# Designing a minibinder against a Sel1 repeat protein

The target was a Sel1 repeat-containing protein from Commensalibacter communis, possibly a single domain of it. Its binding site was mostly helical, with some loop, and mixed hydrophobic, charged and polar side chains.

Target sequence: MKNKQGFRGIKKLEEWLLKAANKGNANDQYELALYYINNSDSSVHNKAVVWMTKAADQDLTQAQIDLGQWYFKGKDGVEKNYNKAKVIFQKLADQGNVEGLYYLGLCYHLGYGVNKRVWC

Starting minibinder, 67 residues: DKIKEEAIELFDNEVDYIAENTSDAKIQRQFALRIYSKLSQVINAKSEKEALELIKQMKEIFEKFKQ

The two are predicted to dock like this:
């Protein structure tokens, strides 16, 4: 375990993904986020949120959908956050995106992301 | 277990081949990431049968790169 020489391909792939994502392309940032969220070690899933957020901030629609779903459903290492999910799905819904409309409807129908005191 | 270690070694060898047999960084990432997705599922597999099927899929993706 201490010397994991059998992980050289994983390290090389991460290096390639980081180099590409750091250049700023939203699709490459999205791919790096998928790499981290699909890692069996859930301790790195917080890195997935960081990179998915960067891609979503560049208006990559699939990154917005995935990030919203992560906040809505939760993932190991990513806590549910219905307020953040609702904000993302509202933006998608305002653009006519059917996934955004669906999840936004779920938020309102089930009371998720709706502040009990005020609207989300 | 031995199957997960074999899958990791397979991935290491396939990535080495990809790195040596193209200089196109996008192609390198695309194929390595597709194969890695299957490796991740091997690590999480619930049965030996499932793991072996996923390893077969790793090999199939790699063969498409070689074409």
């Amino acid at each position: 375990m201490k010397n994991k020489q059998g992980f050289r391909g994983i390290k090389k792939l991460e290096e390639w993904l980081l180099k590409a994502a750091n250049k700023g392309n939203a699709n490459d940032q999205y791919e790096l986020a998928l790499y981290y969220i699909n890692n069996s070690d859930s301790s790195v899933h917080n890195k997935a949120v960081v990179w998915m957020t960067k891609a979503a901030d560049q208006d990559l629609t699939q990154a917005q959908i995935d990030l919203g779903q992560w906040y809505f459903k939760g993932k190991d290492g990513v806590e549910k956050n219905y307020n953040k999910a609702k904000v993302i799905f509202q933006k998608l819904a305002d653009q006519g995106n059917v996934e955004g409309l669906y999840y936004l409807g779920l938020c309102y129908h089930l009371g998720y992301g709706v502040n009990k005191r005020v609207w989300c | 277990d031995k199957i997960k270690e074999e899958a990791i070694e397979l991935f290491d060898n396939e990535v080495d081949y990809i790195a040596e047999n193209t200089s196109d960084a996008k192609i390198q990432r695309q194929f390595a990431l597709r194969i890695y997705s299957k490796l991740s599922q091997v690590i999480n597999a619930k049965s030996e049968k499932e793991a072996l099927e996923l390893i077969k899929q790793m090999k199939e993706i790699f063969e498409k790169f070689k074409q």

Every structure and outcome here was predicted, and none came from a binding measurement. Each design was built from, and compared with, the best so far, called the reference. Substitutions always refer to the binder, whose helices 1 and 2 faced the target.

## Salt bridges and polar contacts on both helices

Design 1 combined p.Asp16Glu + p.Arg29Glu. Binder Asp16 had formed a salt bridge with target Arg8, while binder Arg29 had paired with target Asp28 and lain against target Trp16, Leu17 and Ala20. The design ranked far worse and gave no reliable binding pose. Placing a carboxylate near target Asp28 probably caused repulsion, though the two substitutions were not separated.

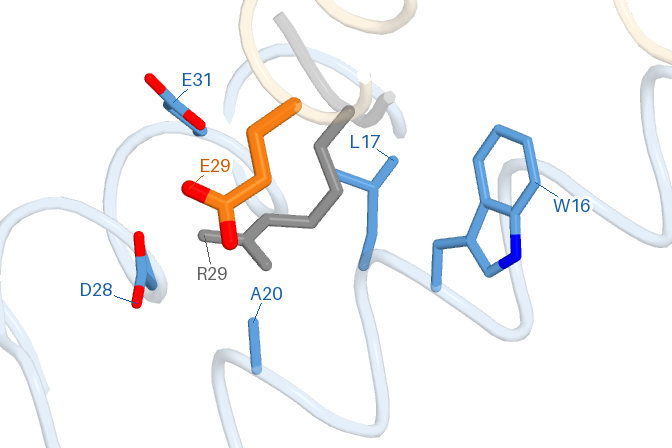
p.Arg29Glu, overlaid on the earlier pose near target Trp16, Asp28 and Glu31, with the old side chain gray, the new one orange and target residues blue. Here and below, any dashes link polar atoms that lie close in one sampled model; some don't hold up in repeat predictions, and the text doesn't count them.

Design 2 made p.Gln28Arg, where the glutamine had rested against target Trp16. Predicted affinity was much lower, and the binder could not be placed with certainty. A longer, charged side chain may have fitted poorly beside the indole ring.

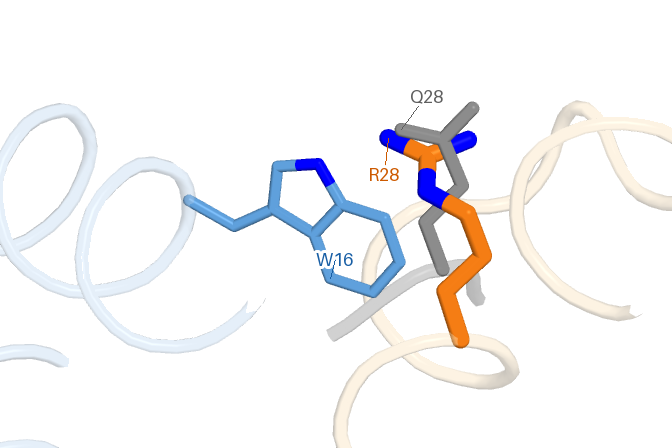
p.Gln28Arg beside target Trp16.

Design 3 carried p.Asp12Asn + p.Ser40Gln. Binder Asp12 had made a salt bridge with target Arg8 and hydrogen bonds to the backbone of target Arg8 and Gly9. Binder Ser40 had bonded to the backbone of target Asn38. This pair ranked better and became the reference. Binder Asn12 lost the salt bridge but bonded to the backbone of target Gln5 and Gly9. Binder Gln40 touched target Asn38 and Asn39 and hydrogen-bonded to both backbone and side chain of target Ser40. Its longer reach plausibly helped, although either substitution could have contributed.

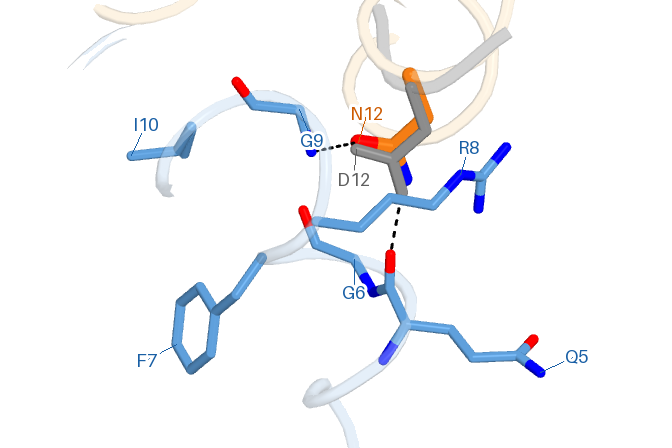
p.Asp12Asn with target Gln5 through Ile10.

## The hydrophobic face and its borders

Design 4 introduced p.Ala19Trp + p.Arg29Lys. Both old residues had touched target Trp16, and the arginine also met target Leu17, Ala20 and Asp28. Together they were expected to hurt greatly. Both new residues reached target Trp16, and the lysine paired with target Asp28 and Glu31, but binder Val15 lost target Gly9, Lys12 and Trp16. The bulky tryptophan may have displaced helix 1, or lysine may have packed less well than arginine.

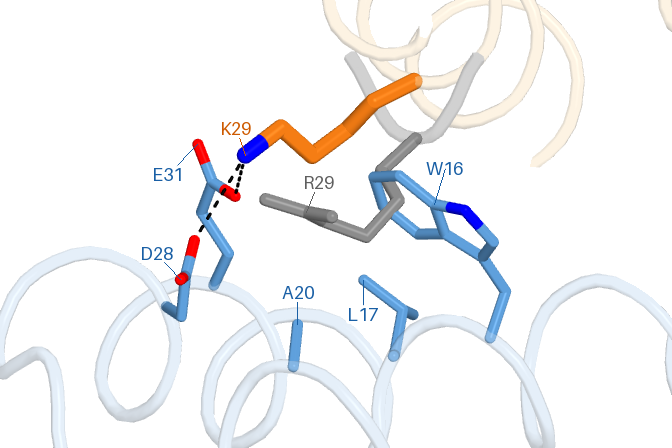
p.Arg29Lys among target Trp16, Leu17, Ala20, Asp28 and Glu31.

In design 5, p.Leu39Trp replaced a leucine that only grazed target Ile10. It ranked worse. The tryptophan contacted target Gln5, Gly6 and Ile10 and bonded to the backbone of that glutamine, yet binder Arg29 lost target Trp16 and Leu17. Added bulk in one place apparently cost packing further along the helix.

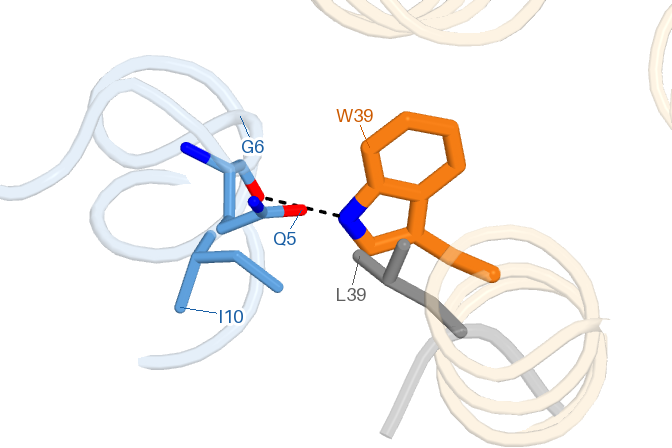
p.Leu39Trp near target Gln5, Gly6 and Ile10.

Design 6 joined p.Asn12Asp + p.Arg29Val. The asparagine had bonded to the target backbone at Gln5 and Gly9, and the arginine had spanned target Trp16, Leu17, Ala20 and Asp28. Predicted affinity was far lower. The aspartate regained its salt bridge to target Arg8, but the valine scarcely reached the target, and binder Ala32 lost target Trp16. Valine's short, uncharged side chain was a likely cause, though this pair alone could not show it.

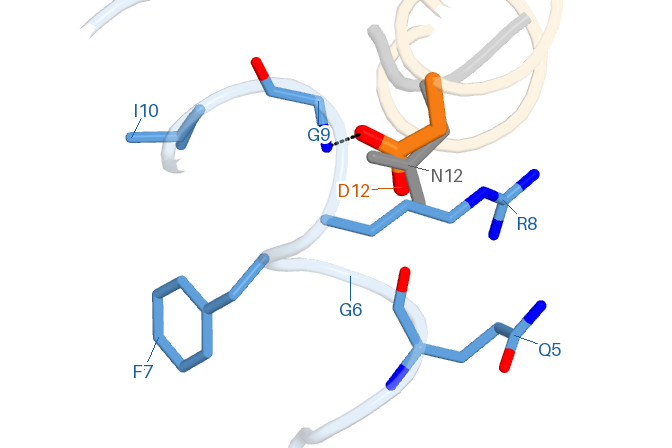
p.Asn12Asp near target Gln5, Arg8 and Gly9.

Design 7 tested p.Leu33Phe at a leucine nestled against target Leu17, Glu31 and Tyr35. The result ranked much worse. The ring touched target Glu31 and Leu34 instead, and binder Arg29 came away from target Trp16 and Leu17. Phenylalanine was probably too large or rigid here, despite being hydrophobic too.

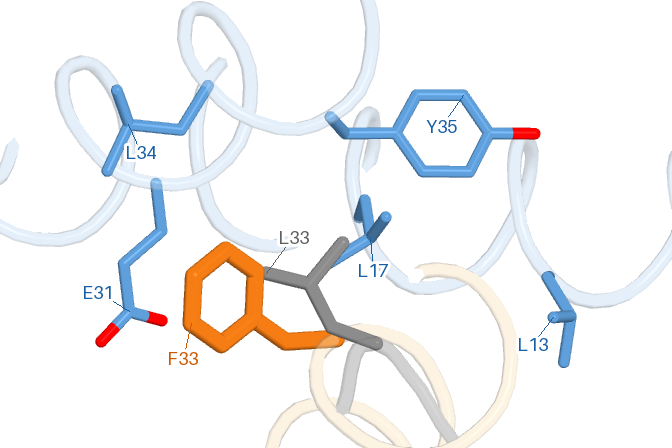
p.Leu33Phe amid target Leu17, Glu31, Leu34 and Tyr35.

With p.Asn12Asp + p.Gln28Arg, design 8 altered the asparagine beside target Arg8 and the glutamine on target Trp16. The combination was expected to hurt badly. The aspartate paired with target Arg8 and the new arginine still met target Trp16, but binder Ala32 lost that ring and binder Arg29 lost target Ala20. Design 2 suggested that the arginine substitution was enough to explain the decline.

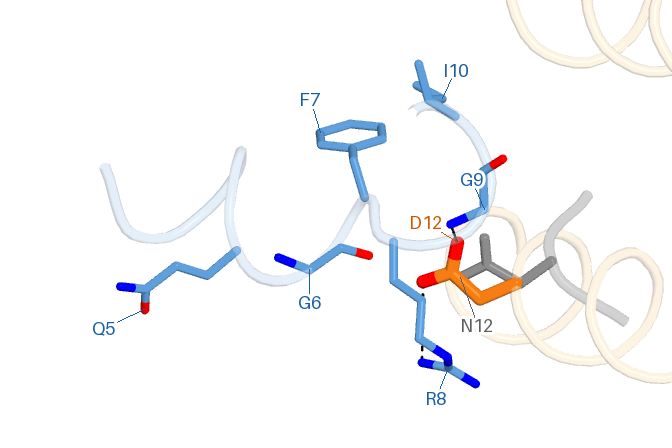
p.Asn12Asp against the target stretch from Gln5 to Ile10.

Design 9, p.Ala32Lys, changed an alanine lying against target Trp16. Predicted affinity was much lower, and no dependable complex emerged. A long, charged side chain presumably found no room on this hydrophobic surface.

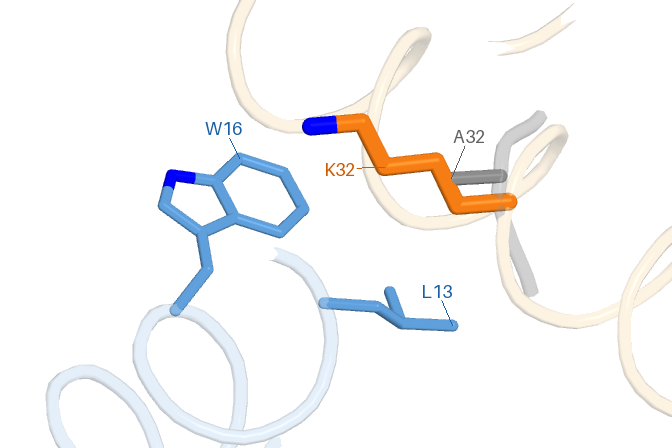
p.Ala32Lys beside target Leu13 and Trp16.

## Along helix 2, between the target's loop and its Trp16

Design 10 made p.Gln40His. The glutamine had touched target Asn38 and Asn39 and hydrogen-bonded to target Ser40. This design ranked worse, and the histidine held no lasting contact with the target. Its ring probably could not reproduce the reach and bonding geometry of a flexible amide.

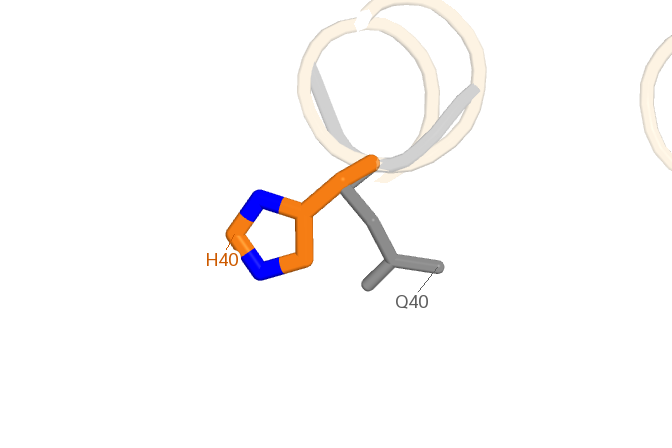
p.Gln40His, with the old binder overlaid on the new pose and no target residue near enough to draw.

Design 11 applied p.Gln28Leu to the glutamine on target Trp16. It ranked far worse. The leucine contacted target Leu13, Trp16 and Leu17, but the binder shifted, and its Val15 and Arg29 both lost target Trp16. Extra local packing seemed to come at the expense of the wider interface.

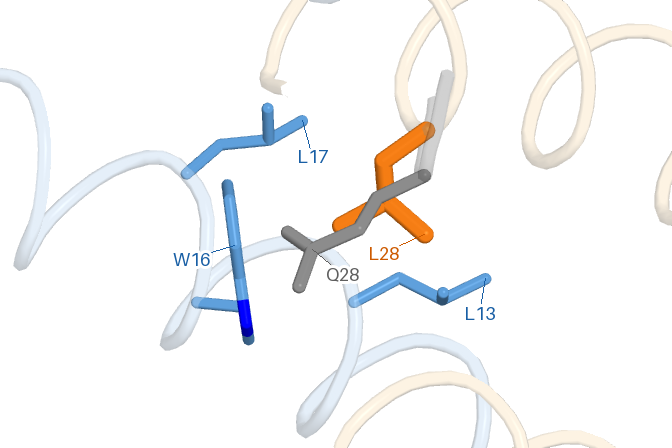
p.Gln28Leu near target Leu13, Trp16 and Leu17, with the old binder overlaid on the new pose.

In design 12, p.Ala32Ser added a hydroxyl to the alanine touching target Trp16. Predicted affinity was higher, making this the new reference. The serine sat against target Leu13. Binder Arg29 gained a salt bridge to target Glu31, binder Leu39 met target Ile10, and binder Asn44 met target Ser40. Unlike lysine, serine was small, and it may have let helix 2 settle more closely.

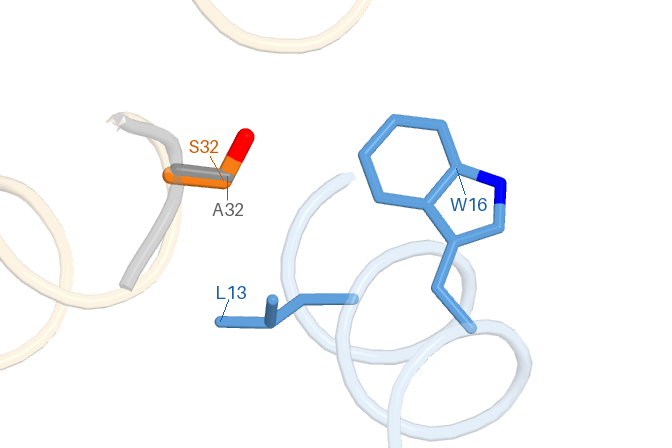
p.Ala32Ser with target Leu13 and Trp16.

Design 13, p.Gln28Glu, exchanged the amide beside target Trp16 for a carboxylate. It was expected to hurt severely, and no trustworthy pose was found. Since the shape hardly changed, charge or the loss of a hydrogen-bond donor was the likely problem. Together with arginine and leucine, this suggested a position suited to a neutral, polar side chain.

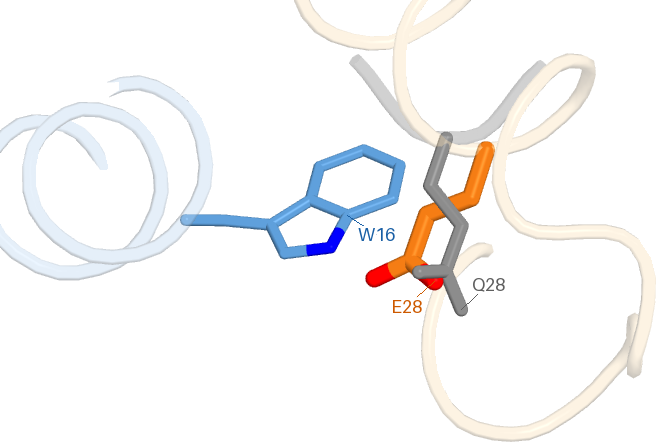
p.Gln28Glu next to target Trp16.

## Around target Asn38 and Arg8

Design 14 introduced p.Ser37Ile, where the serine had hydrogen-bonded to target Asn38. It ranked better and was carried forward as the reference. The isoleucine lay against the same asparagine. Covering that surface may have been worth more than a hydrogen bond for which water could compete.

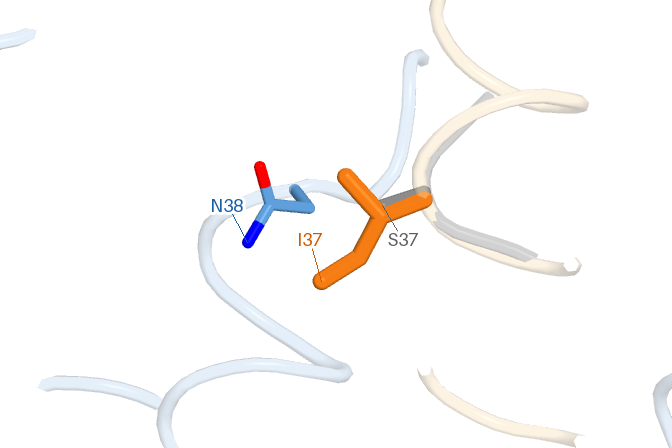
p.Ser37Ile beside target Asn38.

Design 15 tested p.Asn12Asp alone. In this reference, the asparagine touched target Arg8 and bonded to the backbone of target Gly6, Arg8 and Gly9. Predicted affinity was essentially unchanged, so asparagine stayed. The aspartate kept the bonds to target Arg8 and Gly9 and formed a salt bridge with that arginine, while binder Glu9 lost its own. One ion pair seemingly replaced another. In hindsight, this pointed to p.Ser40Gln in design 3 and p.Arg29Val in design 6 as the influential substitutions, although the backgrounds differed.

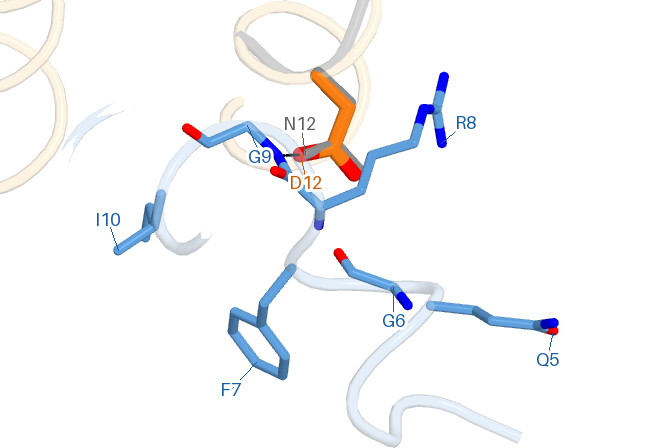
p.Asn12Asp with target Gly6, Arg8 and Gly9.

Design 16 combined p.Tyr36Lys + p.Gln40Glu. The tyrosine had contacted target Ile10, Leu13 and Tyr35, with hydrogen bonds to target Asn39 and the backbone of target Tyr35. The glutamine had engaged target Asn38 through Ser40. The pair ranked worse. Glutamate kept the glutamine's contacts, whereas lysine kept the tyrosine's packing partners without its hydrogen bonds. Binder Leu39 also lost target Ile10, and binder Ile43 lost target Ser40. Losing the phenol ring plausibly mattered, but the glutamate's charge could not be excluded.

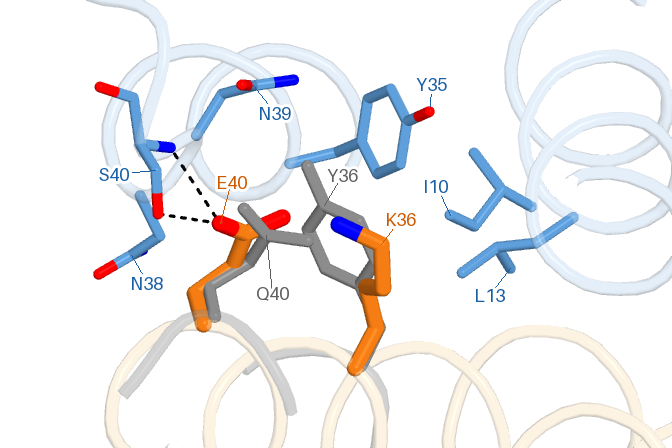
p.Tyr36Lys + p.Gln40Glu with target Ile10, Leu13, Tyr35, Asn38, Asn39 and Ser40.

## The whole interface

Design 14 was the best overall, carrying p.Asp12Asn + p.Ala32Ser + p.Ser37Ile + p.Ser40Gln. It ranked far better than the start, and its interface was predicted with confidence.

Final sequence: DKIKEEAIELFNNEVDYIAENTSDAKIQRQFSLRIYIKLQQVINAKSEKEALELIKQMKEIFEKFKQ

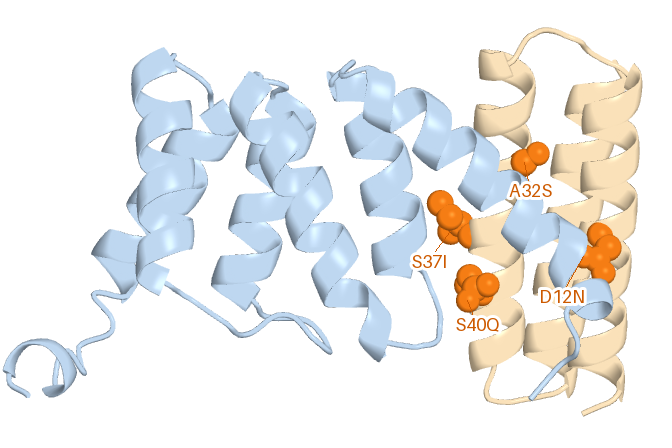
The final complex, with the target pale blue, the binder pale orange and side chains that differ from the start as orange spheres.

On binder helix 1, the favored model placed hydrophobic Ile8, Phe11, Val15 and Ala19 along the target helix from Phe7 to Trp16. Acidic binder Glu9 and Asp16 paired with target Arg8, the latter also with target Lys12. None of these was tested alone. Binder position 12 bonded to the target backbone and accepted asparagine or aspartate about equally.

On binder helix 2, the predictions favored neutral Gln28 against target Trp16, and an arginine at 29 that combined packing with salt bridges to target Asp28 and Glu31. They preferred a small residue at binder position 32, serine above alanine, and leucine over the aromatic residues tried at 33 and 39. Toward the target's loop, they favored binder Ile37 for packing, Gln40 for hydrogen bonding and, less certainly, Tyr36 for both.

The predictions argued against charge at binder positions 28 and 32, leucine at 28, histidine at 40 and, from paired substitutions only, replacing binder Arg29. They also disfavored hydrophobic substitutions that made new local contacts while drawing binder Val15 or Arg29 away from target Trp16.